Fitting a nanobody to a helical site on cytochrome-c oxidase

A largely helical protein surface poses a mixed chemical problem. Nonpolar side chains offer patches to cover, but charged groups and exposed backbone at the helix ends need new partners if they are to give up water. The target here, a chain from a bacterial cytochrome-c oxidase, presents such a surface to a nanobody, which meets it with its framework and three variable loops, CDR1 to CDR3.

Target sequence: MTLIKISTIYFVMGILLGYYMSIVHDYALTPVHVHINLLGWTALTLAGILYHLFPQLAASKLGKIHFWLHNIGLPLMMAGLFLMITLQLESLTPVIAGGATLTTAGILFFALNVWVHLKEEEAA

Starting nanobody: QLQLVESGGGLVQAGGSMRLSCAASGSADVSLAGWHRQAPGKQRELVAAINDVNTYYDDSVKGRFTISRDNTKNTVYLQMNSLKVEDTAVYYCARRTDDLYDDPYWGQGTQVTVSS

Predicted starting complex, target first:
């Protein structure tokens, strides 16, 4: 259940960012808010539920590859994007791009895991 | 640390039955268990898996193999019925949590040989 616990951390951060932006009427952090909620909260919660419901997904090498690429890539992308926006550091662009690449690859492996290992079951 | 002790393999005639056991010792939460097999010259493949919610079987063994567990003995079983020569392989037990951040614990491997 660690993946679901991680996703709740993203949910809290995403909601707090949205709340902050609404209070101060400054929406510069909208890309961070959106990606944290969608790729952090929603994507990881759904993946965690699927891994719990379908043991073949969790036992797969593809699942492990998805887990690490997503959980390394997303924090790098979000921290880089957050710092680039708040500190105006263009030099963080490679960090953001690397994080985005890892996250994208992870999601592709998740999708492959589902297509390969989540097959239609015949009636028992 | 978790240690796995597999037992139950050996030689059996085609059409026969065999039961593999995988006893875990230690204090880790290992709610997901799986049996894998590796035939000579082939890659290790998942045969069956069980967690608190569901079971899974590869199509090649569905209807013939049954995975089960006894939580009081911390043991996972693979009942193999209607064995075929194609089922000949080294069978490995794997135990883990549903979380993917750690590697699974593997058994030593158990040879199962099905003769015609």
């Amino acid at each position: 259940m660690t993946l679901i616990k991680i996703s709740t951390i993203y949910f809290v951060m995403g909601i707090l960012l949205g709340y902050y932006m609404s209070i101060v009427h400054d929406y510069a952090l909208t890309p961070v808010h959106v990606h944290i909620n969608l790729l952090g909260w929603t994507a990881l919660t759904l993946a965690g539920i699927l891994y719990h419901l379908f043991p073949q997904l969790a036992a797969s090498k593809l699942g492990k590859i998805h887990f690490w690429l997503h959980n390394i890539g997303l924090p790098l992308m979000m921290a880089g994007l957050f710092l680039m926006i708040t500190l105006q550091l263009e030099s963080l662009t490679p960090v953001i791009a690397g994080g985005a690449t890892l996250t994208t690859a992870g999601i592709l492996f998740f999708a492959l895991n589902v297509w390969v290992h989540l097959k239609e079951e015949e009636a028992a | 640390q978790l240690q796995l002790v597999e037992s139950g393999g050996g030689l059996v005639q085609a059409g026969g039955s065999m039961r593999l056991s995988c006893a875990a010792s230690g204090s880790a939460d290992v709610s997901l268990a799986g049996w894998h097999r590796q035939a000579p010259g082939k890659q290790r493949e998942l045969v069956a898996a069980i967690n608190d919610v569901n079971t899974y079987y590869d199509d090649s063994v569905k209807g013939r193999f049954t995975i089960s567990r006894d939580n009081t003995k911390n043991t996972v079983y693979l009942q193999m019925n209607s064995l075929k020569v194609e089922d000949t392989a080294v069978y490995y037990c794997a135990r883990r949590t549903d979380d993917l951040y750690d590697d699974p614990y593997w058994g030593q491997g158990t040879q199962v040989t099905v003769s015609s």

Residues are numbered sequentially along each chain, without an antibody numbering scheme. Each round compares one change with the parent sequence, the best design up to that point. All structures and outcomes are predictions from a model, and none has been checked by experiment.

Round 1. Changing D to Y at position 103, in CDR3, is expected to make little difference. The aspartate forms a salt bridge with target K64, whereas tyrosine only grazes that lysine, and binder V53 also loses contact with target L53. The ion pair apparently adds little, as is common when water competes for both charges. The parent sequence is kept.

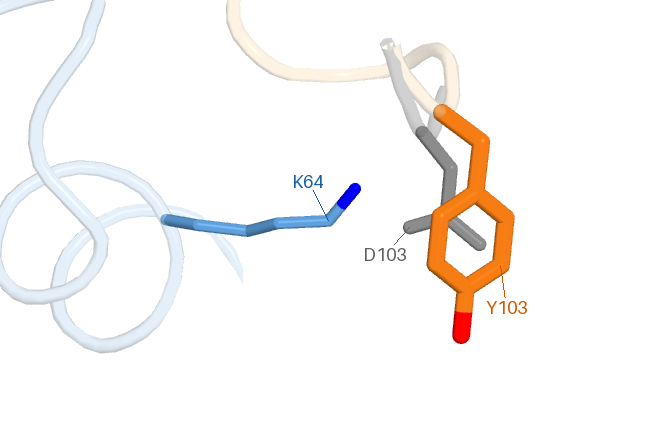
D to Y at position 103 beside target K64, with the old side chain gray, the new one orange and the target blue. Here and below, any dashes link polar atoms that lie close in one sampled model; the text counts only contacts that most of the models share.

Round 2. Changing Y to D at position 56, in CDR2, is expected to hurt. Tyrosine rests against target Q56. Aspartate touches target F54, P55 and Q56 and hydrogen bonds to the Q56 backbone, while contacts with target L53 and K64 lapse elsewhere. The local gains may not repay the cost of putting a carboxylate in place of an aromatic ring, and Y56 stays.

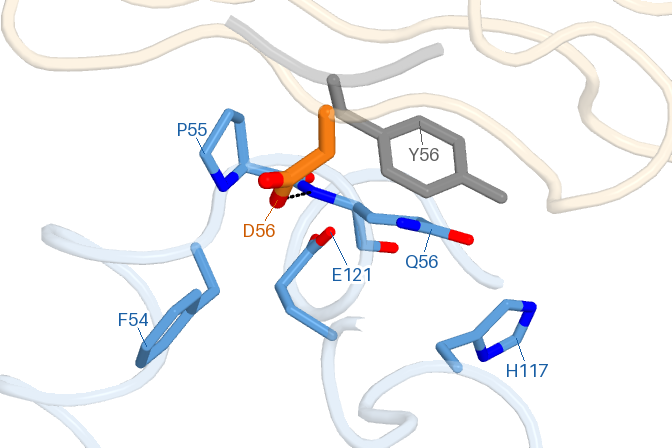
Y to D at position 56, with target F54, P55, Q56, H117 and E121.

Round 3. The variant with A to W at position 49, in CDR2, is inferior by the score. Alanine sets its methyl group against target P55, but the much larger indole lies against target A59 instead. Binder L46 loses target Q56, and the backbone of binder D102 loses its hydrogen bond to target K64. Crowding is a plausible cause, and the change is dropped.

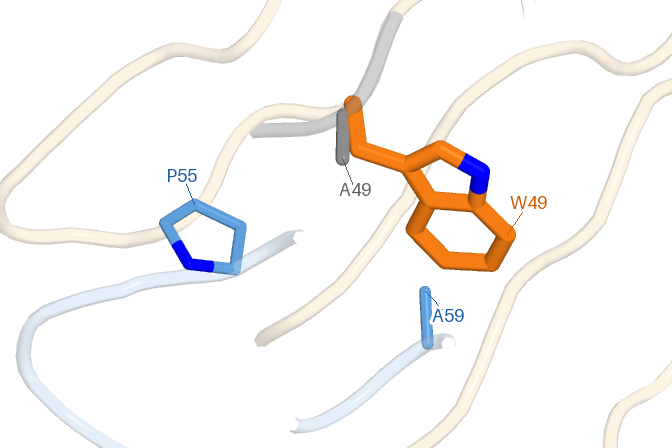
A to W at position 49, with target P55 and A59.

Round 4. In CDR3, R to L at position 96 leaves the score about level. Arginine's hydrogen bond to the backbone of target A58 gives way to nonpolar contact with target A59, and binder L32, V53 and N54 each shed some packing. Either the gain offsets the losses or these interactions matter little. R96 remains.

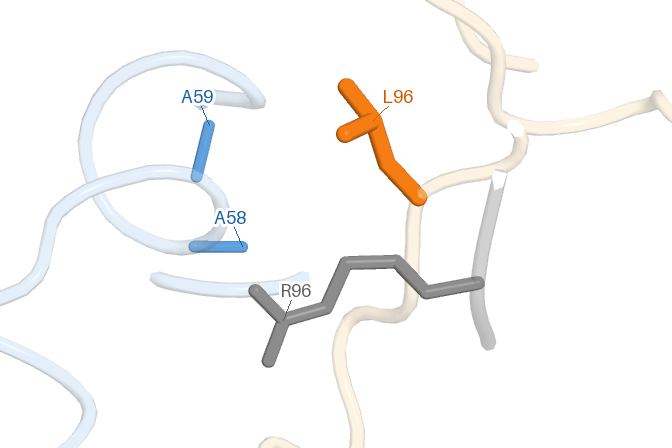
R to L at position 96, with target A58 and A59.

Round 5. Changing D to S at position 99, in CDR3, is expected neither to help nor to hurt. Aspartate lies against target M1 and T2, hydrogen bonding to their backbone and to the T2 side chain, while serine only brushes T2. Binder L100 loses target K64, but binder D98 picks up a hydrogen bond to the M1 backbone, which may compensate. The parent sequence stands.

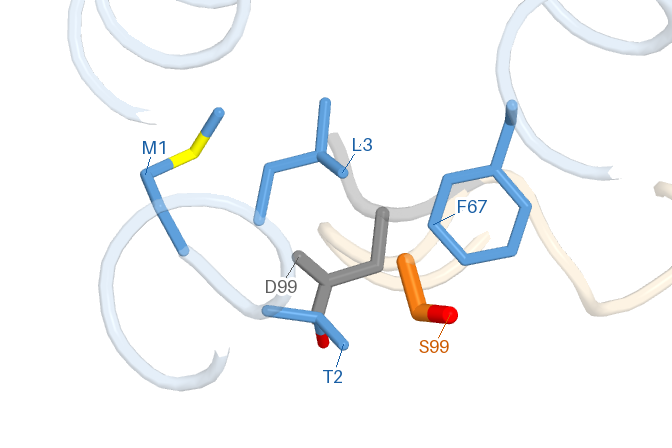
D to S at position 99, with target M1, T2, L3 and F67.

Round 6. With T to M at position 55, in CDR2, the design scores much like the parent sequence. Both side chains make only glancing contact with target P55, and no other contacts shift. The position seems too peripheral for a longer, more hydrophobic side chain to matter, and T55 is retained.

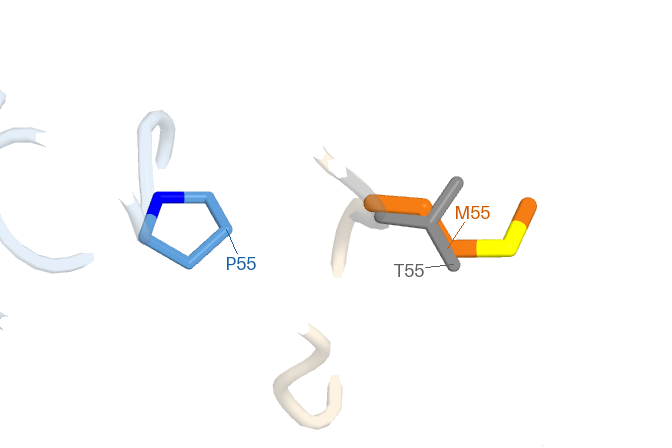
T to M at position 55, with target P55.

Round 7. Changing L to F at position 100, in CDR3, is neutral by the score. Both residues fill a patch formed by target Y51, A58, G63, K64 and F67. The F100 backbone adds a hydrogen bond to target W68 and binder L32 reaches target A59, but binder D98 and D99 lose hydrogen bonds to target H52 and the T2 backbone, respectively. The trade looks even, and leucine stays.

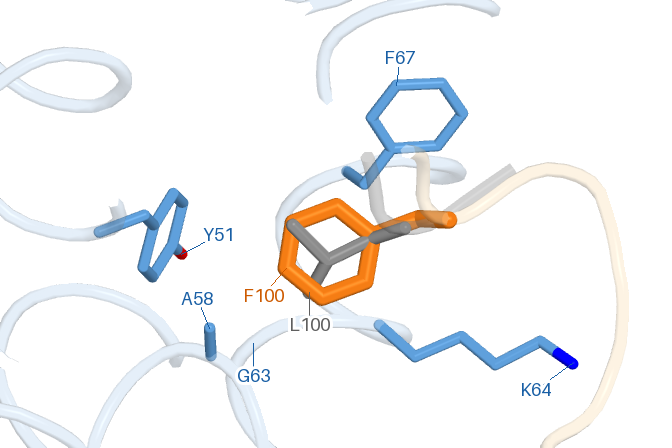
L to F at position 100, with target Y51, A58, G63, K64 and F67.

Round 8. Changing Y to P at position 101, in CDR3, is expected to help. Tyrosine lies against target T2, F67 and W68. Proline instead takes over the patch of target Y51, A58, G63, K64 and F67, with a main-chain hydrogen bond to K64, leaving binder L100 against F67. Binder R96 and D99 lose hydrogen bonds to the target backbone, and binder A49 eases away from target P55. A compact ring that also stiffens the loop may outweigh these losses. This variant becomes the parent sequence.

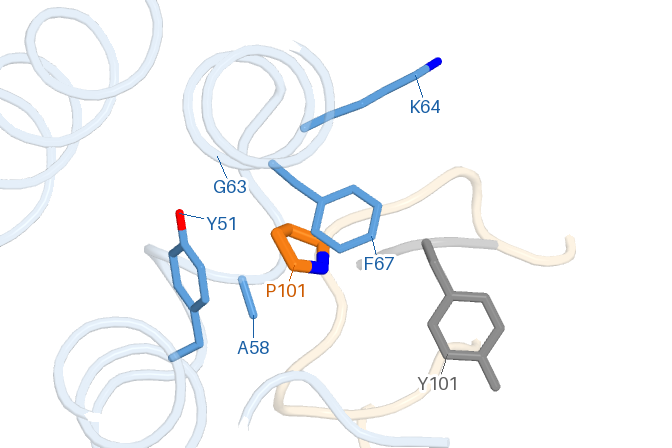
Y to P at position 101, the old binder laid onto the new pose, with target Y51, A58, G63, K64 and F67.

Round 9. The variant with N to E at position 51, in CDR2, is far inferior by the score. Asparagine hydrogen bonds to the backbone of target H52 and sits against target P55. With glutamate, the nanobody cannot be placed reliably, so there are no new contacts to interpret. A longer, charged side chain probably cannot reproduce the amide's bond. N51 is kept.

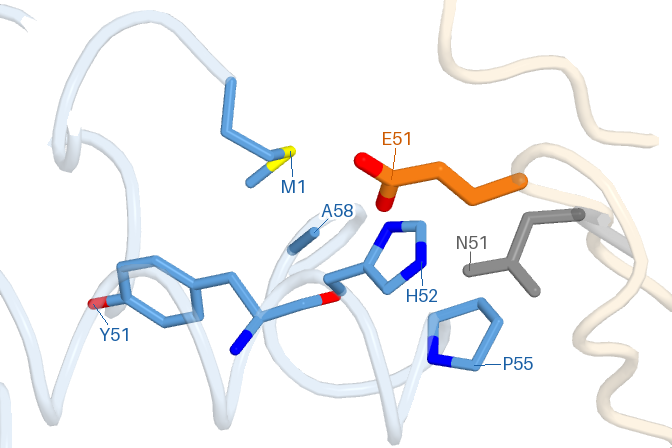
N to E at position 51, with target M1, Y51, H52, P55 and A58.

Round 10. In CDR3, D to Y at position 98 is expected to hurt. Aspartate has no consistent target partner in this parent sequence, while tyrosine reaches target M1. However, target Y51 and A58 pass from binder P101 back to L100. This partial reversal of the arrangement from round 8 may explain the loss, and the change is not carried forward.

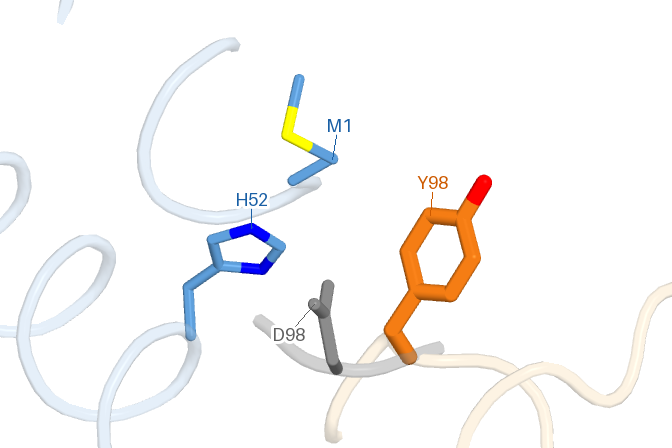
D to Y at position 98, with target M1 and H52.

Round 11. Changing N to D at position 51 is expected to hurt greatly. The contacts with target H52 and P55 again give way to an uncertain placement of the nanobody. Aspartate is nearly the same size as asparagine, so length alone cannot explain both acidic variants. More likely, the target backbone needs a hydrogen bond donor, which an amide supplies and a carboxylate cannot. Asparagine stays.

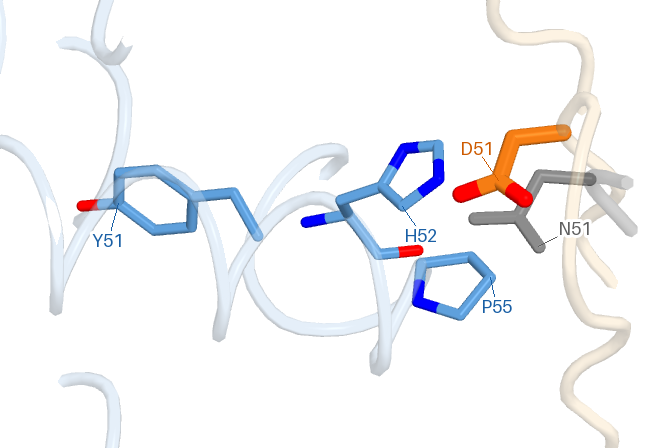
N to D at position 51, with target Y51, H52 and P55.

Round 12. With D to L at position 98, the design is inferior by the score. Leucine only skims target T2, where aspartate has no stable contact, so the contacts do not explain the result. Together with round 10, it suggests that this loop position prefers a small polar residue to a larger, more hydrophobic one. D98 remains.

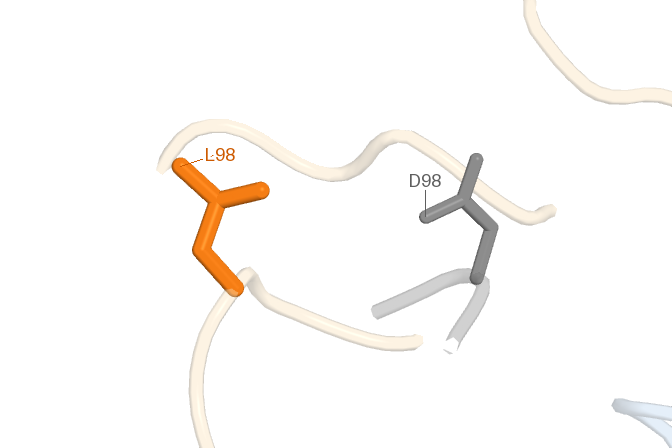
D to L at position 98, the old binder laid onto the new pose, with no target residue near enough to draw.

Round 13. In CDR2, N to S at position 54 is expected to have little effect. Serine preserves the hydrogen bond to the backbone of target L53 but gives up contact with target P55. Binder N51 also leaves P55 as binder A49 regains it, and binder L32 loses target A58. A hydroxyl can apparently do the amide's job here, though the parent sequence keeps N54.

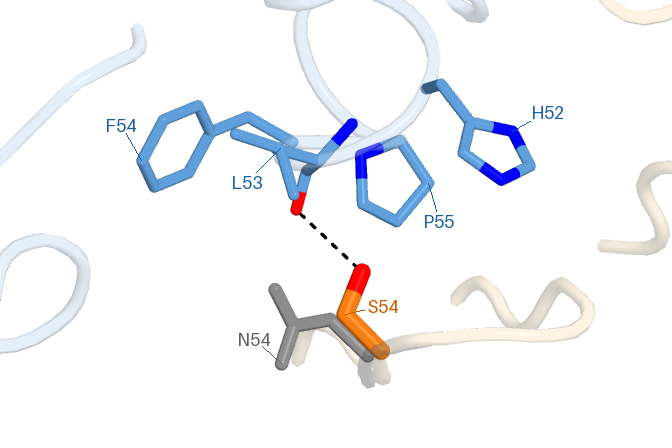
N to S at position 54, with target H52, L53, F54 and P55.

Round 14. Changing Y to E at position 56 gives a design that is markedly inferior by the score. Glutamate touches target P55 as well as Q56, and binder A49 and D103 gain contact with target P55 and K64, respectively. These additions do not account for the decline. As in round 2, the likely cost is partly burying an acid, losing the aromatic ring, or both. Tyrosine is retained.

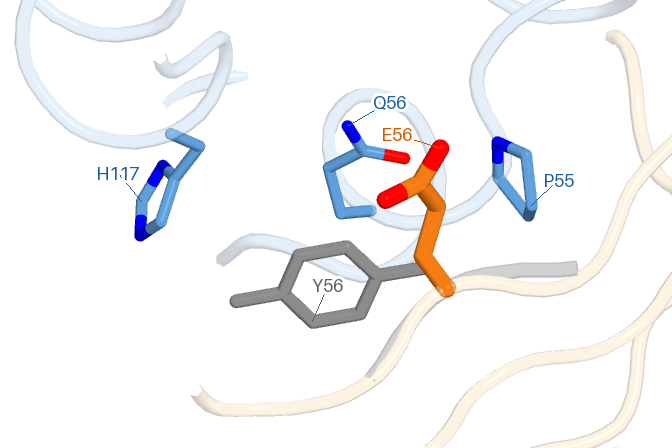
Y to E at position 56, with target P55, Q56 and H117.

Round 15. Changing A to S at position 49 is expected to hurt substantially. In this parent sequence alanine lightly touches target P55, and serine makes similarly faint contact with P55 and Q56. A salt bridge between binder D59 and target K119 disappears. Since tryptophan is also disfavored, the position seems to need a residue both small and nonpolar, perhaps because a hydroxyl loses water here without finding a partner. A49 stays.

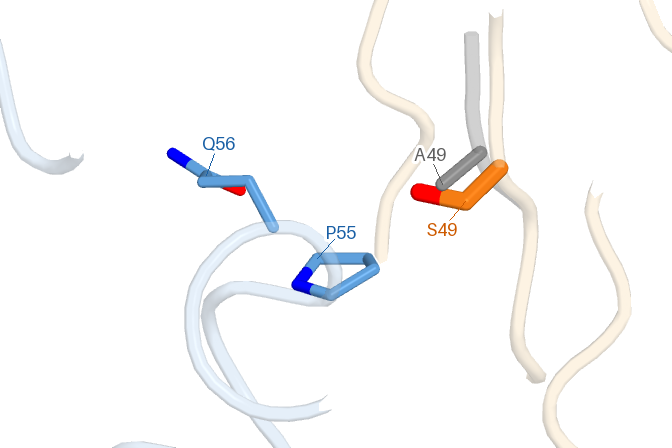
A to S at position 49, with target P55 and Q56.

Round 16. The variant with D to W at position 99 is inferior by the score. Aspartate grazes target T2, G48 and Y51, and tryptophan only T2. Binder R96 recovers its hydrogen bond to the backbone of target A58, but binder P101 pulls away from target Y51, A58 and G63. Given that serine is tolerated in round 5, bulk that unseats the loop is a likelier cause than lost charge. The change is set aside.

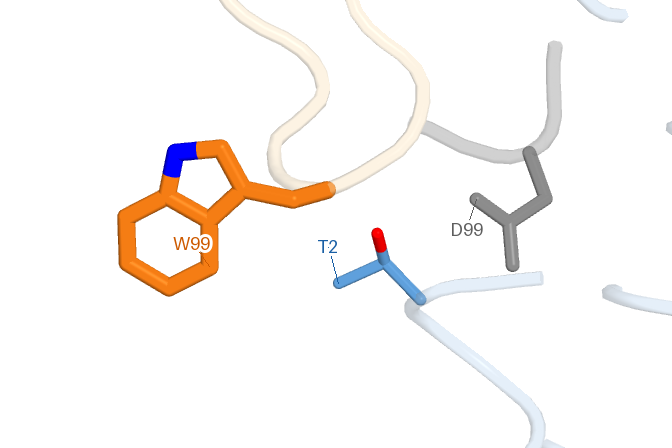
D to W at position 99, the old binder laid onto the new pose, with target T2.

Round 17. The variant with L to P at position 100 is superior by the score. Leucine rests on target F67, whereas proline settles against target Y51 and G63, taking Y51 from binder P101. Binder R96 and D99 regain hydrogen bonds to the backbone of target A58 and T2, and binder A49 returns to target P55, although binder L32 and L46 lose target A58 and A59. Consecutive prolines may hold CDR3 in a shape that suits the site. The change enters the parent sequence.

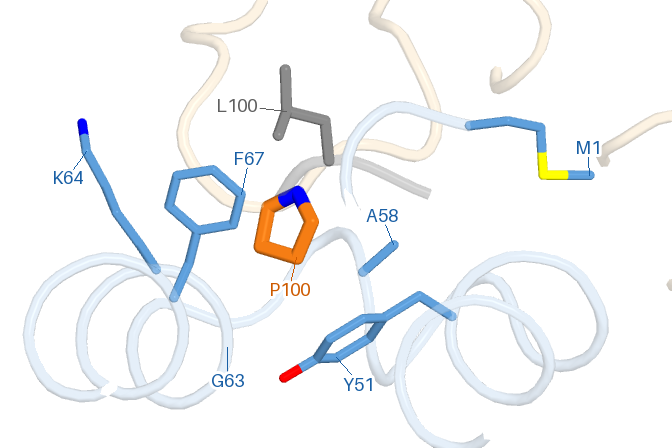
L to P at position 100, with target M1, Y51, A58, G63, K64 and F67.

Round 18. In CDR1, L to I at position 32 is expected to help. Both isomers lie against target P55. Elsewhere, binder N54 gains contact with target F54 and binder V53 loses target H52. Branching closer to the backbone may adjust how the neighboring loops sit, but the contacts give no clear explanation. I32 is carried forward.

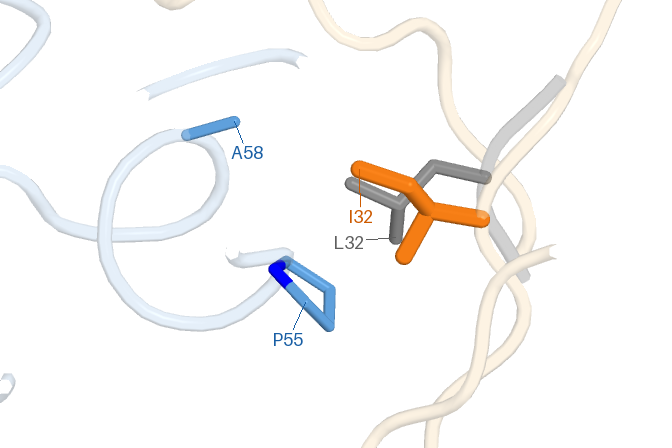
L to I at position 32, with target P55 and A58.

Round 19. Changing P to G at position 101 leaves the score essentially unchanged. Proline now lies against target F67 and W68, while glycine only brushes these and K64, and binder P100 extends its contact to target A58. With P100 occupying the patch, the second ring appears dispensable. The parent sequence keeps P101.

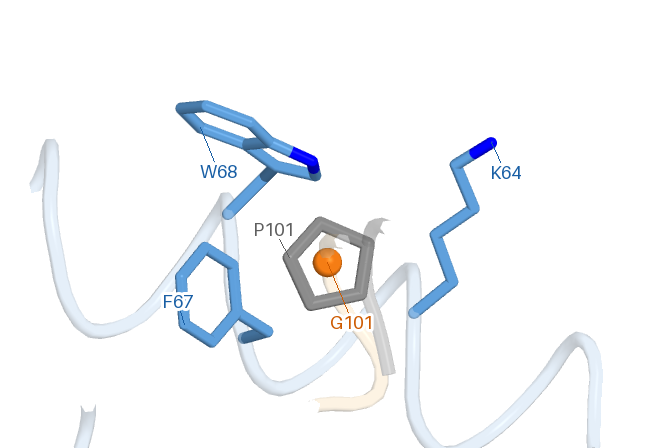
P to G at position 101, with target K64, F67 and W68.

The best design of the series is the one from round 18, which combines L to I at position 32, L to P at position 100 and Y to P at position 101. It is far superior to the start by the score, and its interface is predicted with confidence.

Final nanobody: QLQLVESGGGLVQAGGSMRLSCAASGSADVSIAGWHRQAPGKQRELVAAINDVNTYYDDSVKGRFTISRDNTKNTVYLQMNSLKVEDTAVYYCARRTDDPPDDPYWGQGTQVTVSS

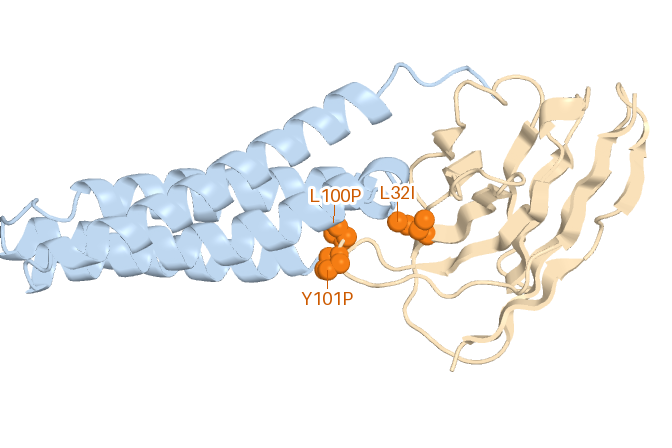
The whole final complex, with the target pale blue, the binder pale orange and the side chains that differ from the start as orange spheres.

The predictions favor a binder that engages two neighboring areas of this target. Around target P55 and Q56, they favor isoleucine over leucine at binder position 32, a small nonpolar residue at 49 and tyrosine at 56. The backbone of target H52 and L53 is met by neutral hydrogen bonding side chains: asparagine at binder position 51, and asparagine or serine at 54.

Against target Y51, G63, F67 and W68, the predictions favor a compact, probably stiffened CDR3. Proline is preferred at binder position 100, and with it in place either proline or glycine serves at 101. Small polar residues suit 98 and 99, near the target's amino terminus. Binder positions 55, 96 and 103 each tolerate the one alternative tried.

The changes to avoid are acids at binder positions 51 and 56, bulk or a hydroxyl at 49, and large hydrophobic side chains at 98 and 99. Extra contacts alone do not improve the predicted fit, which appears to depend more on matching each side chain's size and polarity to its surroundings.